How can a small helical protein cover exposed hydrophobic side chains while also satisfying the polar, charged loops beside them? That is the problem at this site on a CENP-V/GFA domain-containing protein from Burkholderiales.

Target sequence: MTAAFHGSCHCAAVRFRCELEVQQPTSRCNCSICRKSRFWKTLVAGDRFTLLQGRQALAEYRFGSRRIAHMFCRHCGVKVYGHSGAEAFGQEFYAVNLACLDDVRDEDLAALPLAYEDGRHDDWASAPAVTCIL

Starting 64-residue minibinder: SMSDEELIRLLLQLIRESKNPKLSRTIRRMVEEAEKELKERGDSREIRRLLYRLLIALIFHDER

Folding the sequences together gives this model.
Amino acid sequence: MTAAFHGSCHCAAVRFRCELEVQQPTSRCNCSICRKSRFWKTLVAGDRFTLLQGRQALAEYRFGSRRIAHMFCRHCGVKVYGHSGAEAFGQEFYAVNLACLDDVRDEDLAALPLAYEDGRHDDWASAPAVTCIL
Amino acid sequence: SMSDEELIRLLLQLIRESKNPKLSRTIRRMVEEAEKELKERGDSREIRRLLYRLLIALIFHDER
Repeated sequence: MTAAFHGSCHCAAVRFRCELEVQQPTSRCNCSICRKSRFWKTLVAGDRFTLLQGRQALAEYRFGSRRIAHMFCRHCGVKVYGHSGAEAFGQEFYAVNLACLDDVRDEDLAALPLAYEDGRHDDWASAPAVTCIL
Repeated sequence: SMSDEELIRLLLQLIRESKNPKLSRTIRRMVEEAEKELKERGDSREIRRLLYRLLIALIFHDER
């Protein structure tokens, strides 16, 4: 069972819709980009994500393999999502910034499952020792 | 929404298509352990959460 949610950057130039499951898994990672972005994220398949407006307001950042597009609003600086295009895996995926959702109560977001990931050390089985800074 | 079996199948498909062999080997081992646990004990929230973590890592992790 899924429900639709709407989100935006701070200045509202970028707006999107996504579908999330009841008990949608969420994560925070200590890898370099996620730590610097404070990126509380969830995975959404491409058919569950729609950019509603603001394509021209988005700025793209890529590093490493350059396969992943990290998308920020160029006006207010907020990271909105990460995008993996269909060329990599035959289908699109989005990593949605949960902090951008507008029509969800804080208590409902807080009740979602949260995993801390040690991507810095490639340890996907255990949470890192320090999580309060993520 | 996907079942745990469908998530495992998706993960194994994406592992074959991945160009990050170190990450793929790590994730494959963990998926295979989760699959064994699923067959022995059935669906659980812990297995589902792990499978999503592995999906996010496989798709969105890009480190040196």

All structures and binding changes here are computational predictions rather than experimental observations.

The binder's third helix lies across target Leu43, its first helix meets target Phe89, and its second meets target Trp124. Its tail reaches the loop around target Ser65. Each design makes one or more swaps in the template, meaning the best design so far, beginning with the starting sequence.

## Tyrosine at 55

I'm tempted to drop p.Leu55Tyr from the panel. Would that mean missing a better binder?

No, drop it; predicted binding declines sharply. Binder Leu55, in the third helix, rests against target Leu43. Tyrosine keeps that contact and adds target Phe93, but binder Tyr52 trades its hydrogen bond with target Glu21 for bonding to target Ser27. The larger ring may disturb how the helix sits.

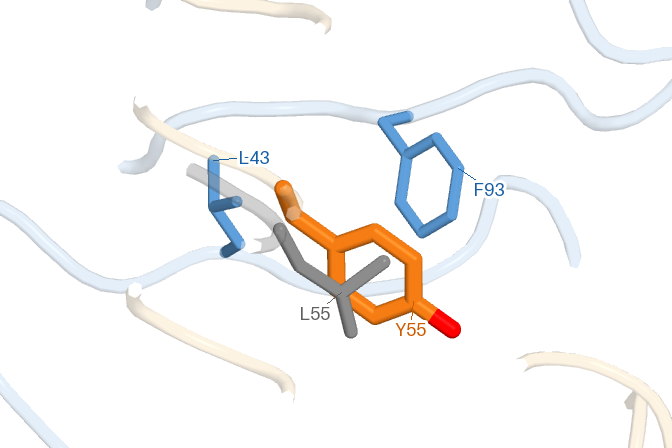
The p.Leu55Tyr swap, with the old side chain gray, the new one orange, and target Leu43 and Phe93 blue. These views use one predicted model apiece and draw its polar contacts as dashes; the description keeps to bonds found in a majority of the models.

## Histidine at 62

If the template acquires p.Asp62His, which direction would binding move?

Far downward, the prediction says. In the binder's tail, Asp62 hydrogen-bonds to the backbone and side chain of target Ser65. Histidine gives up those bonds and leans on target Arg67 instead. A carboxylate, being a good hydrogen-bond acceptor, probably suits this loop better.

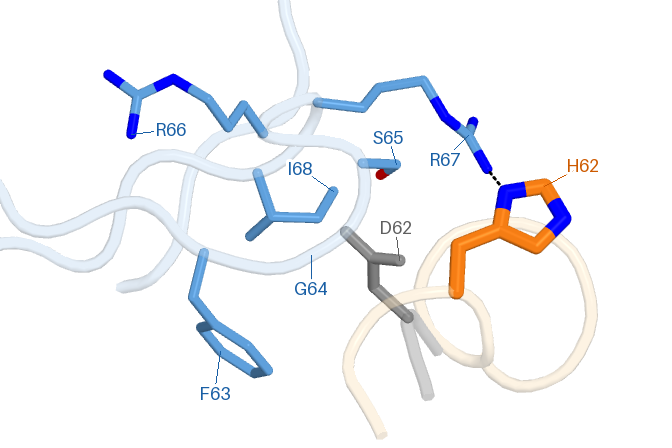
The p.Asp62His swap beside the target loop from Phe63 to Ile68.

## Positions 10 and 17

Would you please tell me where the variant with p.Leu10Lys and p.Glu17Asp stands relative to the template?

Behind it in predicted binding. Both swaps lie in the first helix, where position 10 only grazes the target before and after. Binder Glu17 lies against target Phe89, whereas the shorter aspartate has no lasting contact, and the binder shifts. Either lost reach or the new charge could be responsible.

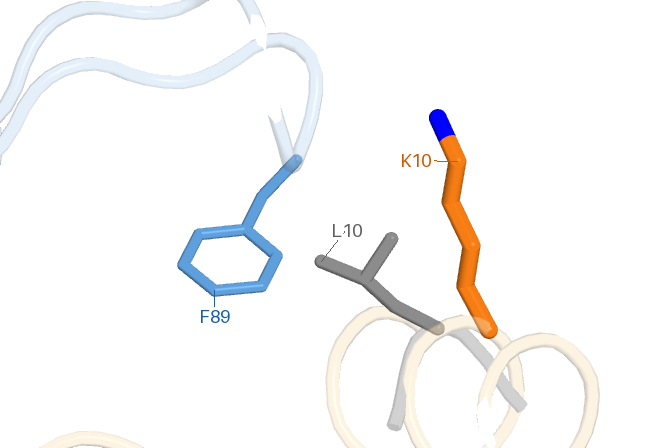
The p.Leu10Lys swap near target Phe89, with the old binder overlaid on the new pose.

## Glutamine at 17

Would dropping p.Glu17Gln from the panel mean missing a better binder?

Yes, keep it; it is predicted to bind better. Glutamine retains glutamate's length and its contact with target Phe89, and a neutral amide may sit more comfortably by that ring than a negative charge. Elsewhere, binder His61 gains a hydrogen bond to target Asp122. This design becomes the template.

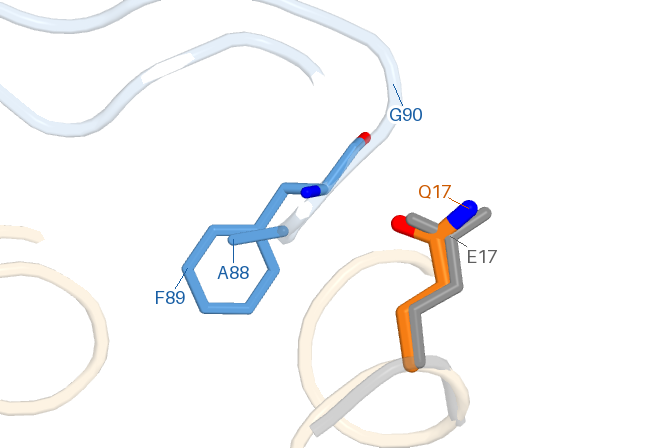
The p.Glu17Gln swap beside target Ala88, Phe89 and Gly90.

## Glycine at 14

Suppose the template acquires p.Leu14Gly. Which way would binding move?

Downward, by prediction. From the first helix, binder Leu14 touches target Phe89 and Phe93. Glycine hardly reaches the former, and binder Gln17 loses that ring too. The swap removes hydrophobic surface and may also loosen the helix.

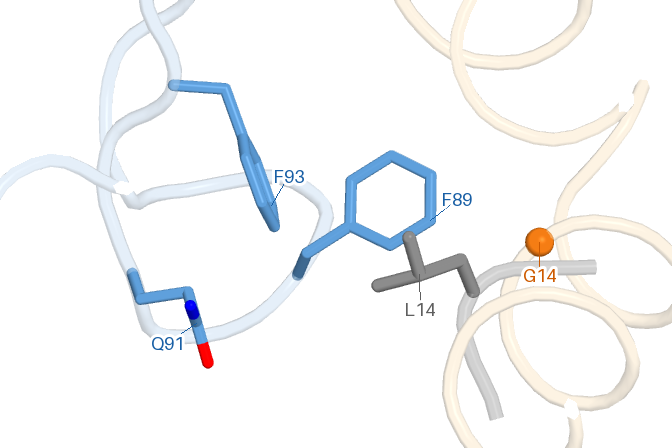
The p.Leu14Gly swap with target Phe89, Gln91 and Phe93.

## Positions 54 and 62

Where does the design with p.Leu54Glu and p.Asp62Tyr stand against the template?

Far behind in predicted binding. In the template, binder Leu54 in the third helix skims target Trp124, while binder Asp62 bonds to target Ser65. The new design cannot be placed reliably on the target, so its contacts offer no explanation, and neither swap can be singled out.

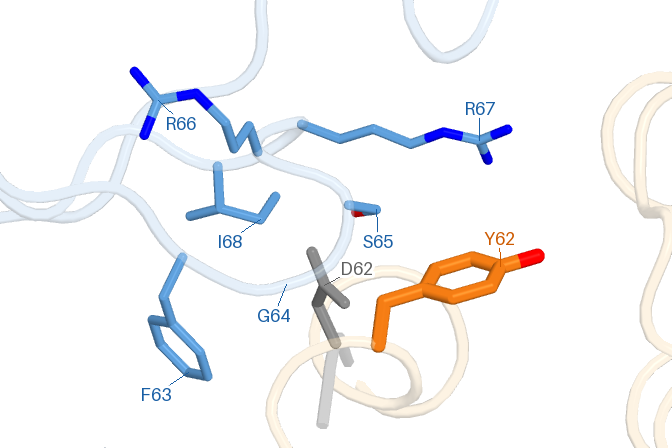
The p.Asp62Tyr swap with target residues Phe63 to Ile68.

## Tryptophan at 61

I'm tempted to leave out p.Leu14's neighbour across the fold, p.His61Trp. Would I miss a better binder?

No; computed binding falls steeply. Binder His61, just past the third helix, fits against target Gly119 and Trp124 and hydrogen-bonds to target Asp122. Tryptophan still touches target Asp122 and Trp124 and gains a backbone bond to target Arg67, but the original hydrogen bond goes. The binder shifts and sheds contacts from its first two helices, suggesting that the ring is too large.

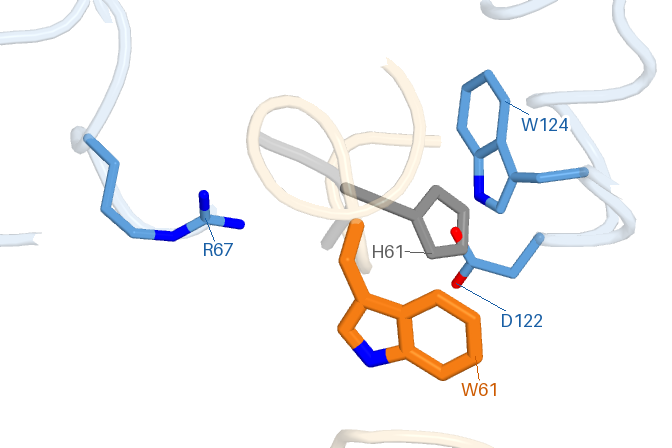
The p.His61Trp swap with target Arg67, Asp122 and Trp124, the old binder overlaid on the new pose.

## Tyrosine at 14

If the template takes on p.Leu14Tyr, where would binding go?

Steeply downward, as modelled. Tyrosine keeps leucine's contact with target Phe89 but loses target Phe93, and binder Gln17 comes away from target Phe89. Taken with the glycine result, this suggests that leucine's shape matters more than bulk alone.

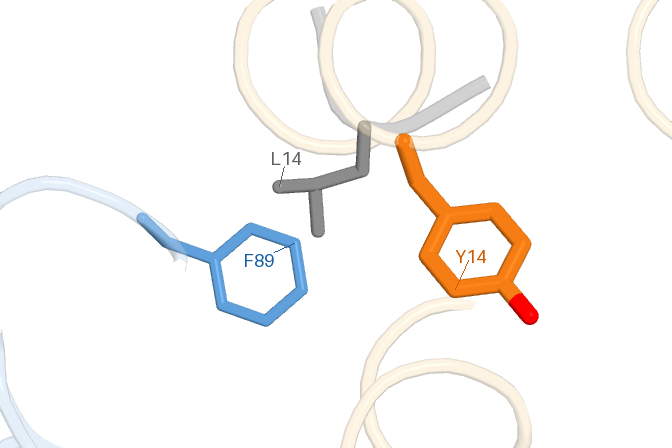
The p.Leu14Tyr swap near target Phe89, with the old binder overlaid on the new pose.

## Positions 14 and 17

Would you tell me how p.Leu14Ser with p.Gln17Asn compares with the template?

It falls behind in predicted binding. Both original binder residues touch target Phe89, and neither shorter, polar replacement keeps a steady hold on the target. The binder moves, and its Leu23 and Met30 leave target Trp124. The two swaps' effects cannot be separated.

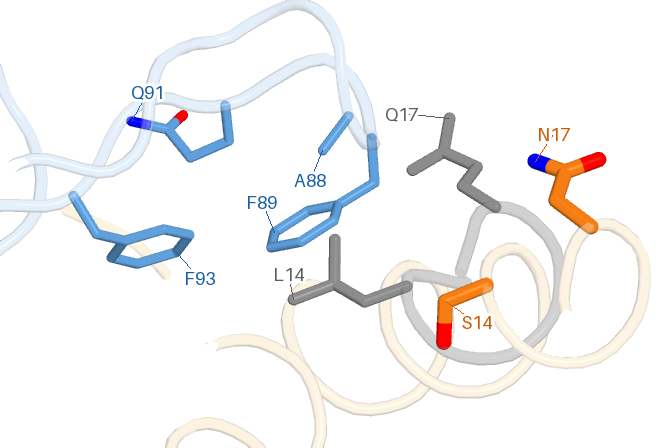
The p.Leu14Ser and p.Gln17Asn swaps with target Ala88, Phe89, Gln91 and Phe93.

## Positions 55 and 63

Would I miss a better binder by dropping the pair p.Leu55Tyr and p.Glu63Ala?

No, drop it; binding is predicted to be much weaker. Binder Tyr55 again adds target Phe93 to its contact with target Leu43, while tail position 63 makes only glancing contact either way. Since the tyrosine also fares badly alone, it is the likelier cause.

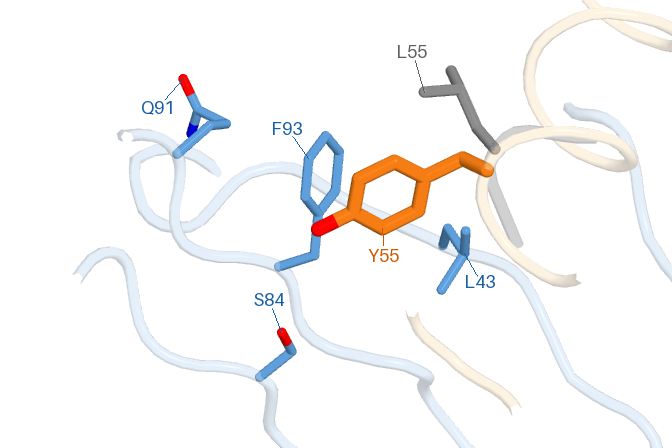
The p.Leu55Tyr swap among target Leu43, Ser84, Gln91 and Phe93.

## Phenylalanine at 23

In a hypothetical where the template acquires p.Leu23Phe, which direction would binding move?

Far downward, according to the prediction. Both side chains meet target Trp124 from the second helix. The only contact lost is elsewhere, the hydrogen bond from binder Tyr52 to target Glu21, so the contacts do not readily explain so large a fall.

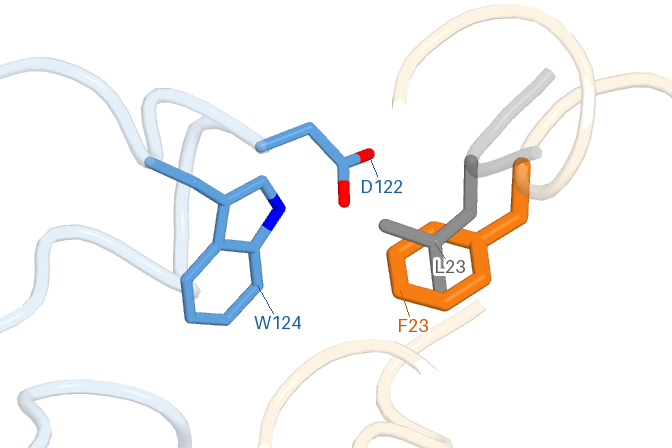
The p.Leu23Phe swap beside target Asp122 and Trp124.

## Aspartate at 61

Where does the p.His61Asp variant stand relative to the template?

Far behind in computed binding. Histidine's contacts with target Gly119 and Trp124 disappear, and its hydrogen bond to target Asp122 gives way to two negative charges close together. Repulsion probably compounds the loss of the ring.

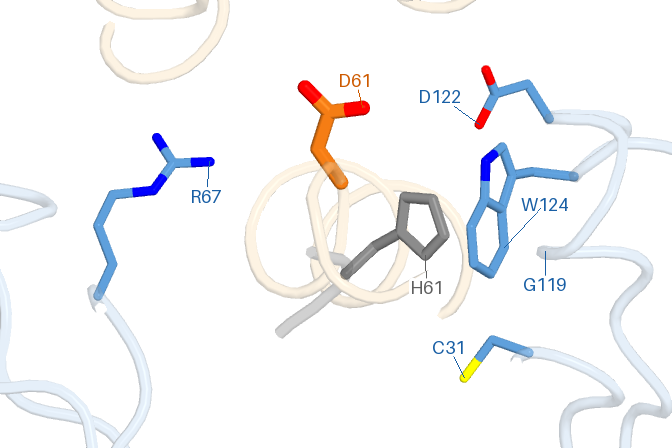
The p.His61Asp swap with target Cys31, Arg67, Gly119, Asp122 and Trp124.

## Alanine at 10

I'm tempted to set p.Leu10Ala aside. Would that cost me a better binder?

No; predicted binding drops greatly. Binder Leu10 only brushes target Gln91, and alanine makes no lasting contact, but nearby binder Leu14 also loses target Phe93. Perhaps the leucine at 10 helps hold the first helix in position, an indirect role its own contacts would not reveal.

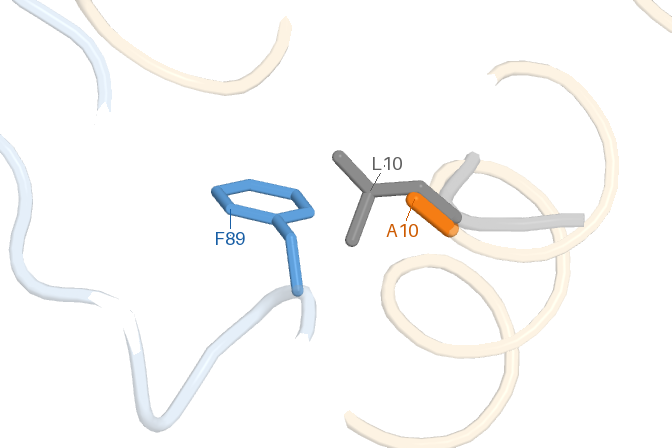
The p.Leu10Ala swap near target Phe89, with the old binder overlaid on the new pose.

## Positions 49 and 62

Suppose the template acquires p.Arg49Phe and p.Asp62Glu. Which way would binding move?

Probably nowhere; the prediction stays about flat, and the template is unchanged. In the third helix, binder Phe49 keeps arginine's contact with target Pro113 and adds target Pro25. Binder Glu62 preserves the hydrogen bonds to target Ser65. That fits a preference for a carboxylate, though the swaps could be offsetting each other.

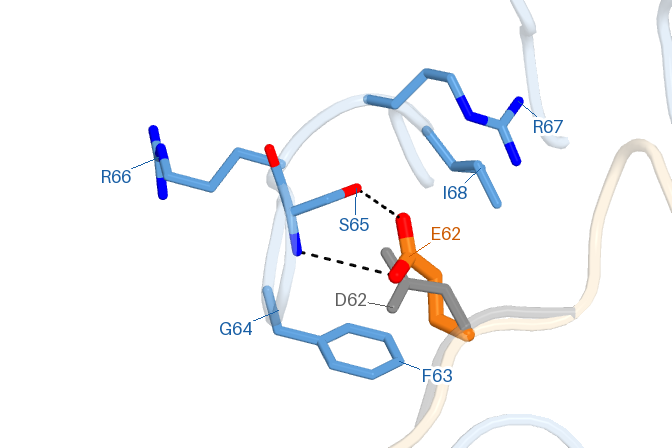
The p.Asp62Glu swap along the target loop from Phe63 to Ile68.

## Positions 26 and 49

Would you please tell me where p.Thr26Gln with p.Arg49Gln stands relative to the template?

Ahead of it in predicted binding. Binder Thr26, in the second helix, scarcely reaches target Asp122 and Trp124, whereas the longer glutamine hydrogen-bonds to their backbones. Binder Gln49 keeps arginine's contact with target Pro113. The new bonds are a plausible cause, but neither swap is tested alone. Both are carried into the template.

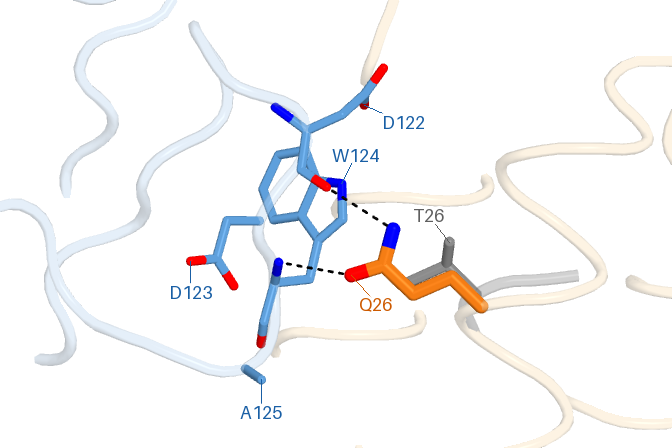
The p.Thr26Gln swap beside target Asp122, Asp123, Trp124 and Ala125.

## Positions 47 and 57

Would dropping the design with p.Ile47Val and p.Ala57Val mean missing a better binder?

No, it is predicted to bind about the same, and the template stays. In the third helix, position 47 has no stable target contact either way, and valine at 57 meets target Trp124 as alanine does. Elsewhere, binder Arg53 gains a salt bridge to target Glu117 and binder Tyr52 changes hydrogen-bond partners, with no evident net benefit.

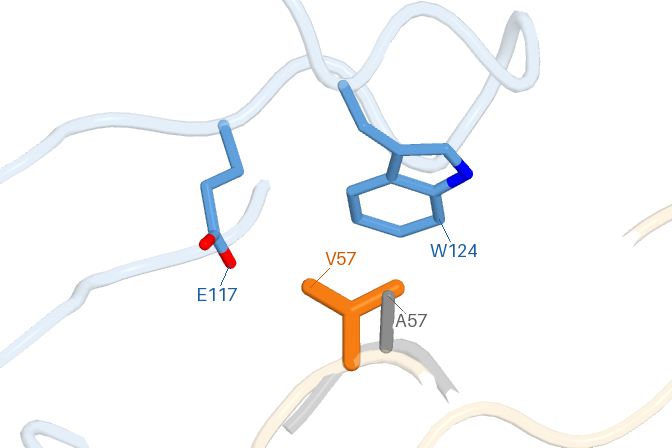
The p.Ala57Val swap with target Glu117 and Trp124.

## Positions 13 and 14

If the template acquires p.Gln13Arg and p.Leu14Ala, which direction would binding move?

Downward, as computed. Binder position 13 stays at the fringe of the interface. Alanine at 14 retains target Phe89 but loses target Phe93, and binder Ile59 leaves target Leu43. Losing leucine is the likelier cause, given the other swaps at 14, though arginine may contribute.

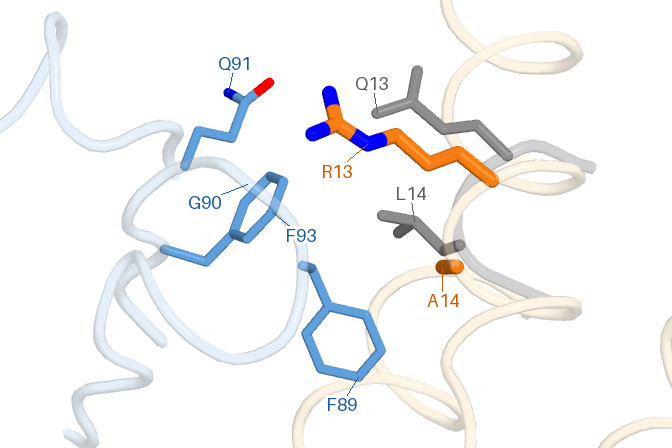
The p.Leu14Ala and p.Gln13Arg swaps with target Phe89, Gly90, Gln91 and Phe93.

## Positions 23 and 56

Where does the design with p.Leu23Phe and p.Ile56Gly stand against the template?

Behind it in predicted binding. Binder Phe23 keeps target Trp124 and adds target Asp122, while glycine at 56 nearly abandons isoleucine's contact with target Leu43 and may destabilize the third helix. Phenylalanine is already unfavorable alone in an earlier template, so glycine cannot simply take the blame.

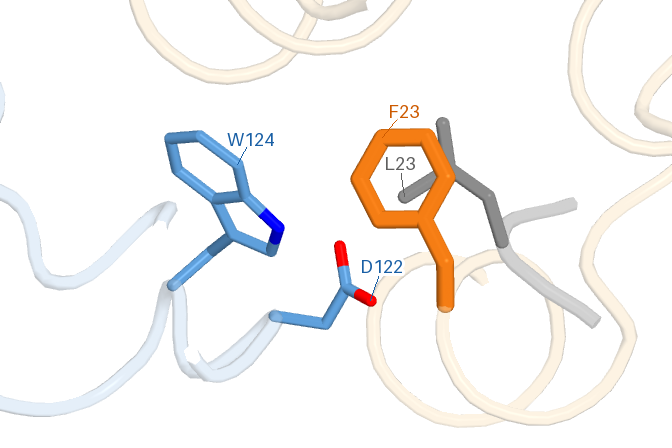
The p.Leu23Phe swap next to target Asp122 and Trp124.

## The resulting binder

The best design overall carries p.Glu17Gln, p.Thr26Gln and p.Arg49Gln. It is predicted to bind better than the start, and its interface is modelled with confidence.

Final sequence: SMSDEELIRLLLQLIRQSKNPKLSRQIRRMVEEAEKELKERGDSREIRQLLYRLLIALIFHDER

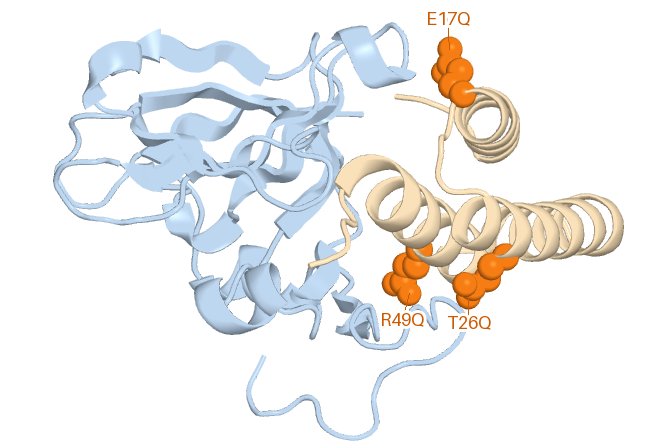
The whole final complex, with the target pale blue, the binder pale orange, and the side chains changed by p.Glu17Gln, p.Thr26Gln and p.Arg49Gln as orange spheres.

## What does this target want from a binder?

The predictions favor aliphatic side chains against target Leu43, Phe89 and Phe93, particularly binder Leu14 and Leu55, with Leu10 alongside. Binder Ile56, Ile59 and Phe60 complete this hydrophobic center, although the last two are never varied. Around target Trp124, the favored binder residues include Leu23 and His61, with alanine or valine apparently acceptable at 57.

At the edges, the predictions favor polar groups with enough reach: binder Gln17 beside target Phe89, binder Gln26 bonding to the target backbone (tested only together with Gln49), and a carboxylate at binder position 62 facing target Ser65.

They argue against larger aromatic rings at binder positions 14, 23, 55 and 61, shrinking the leucines at 10 and 14, removing the acid at 62, and placing an acid at 61 next to target Asp122.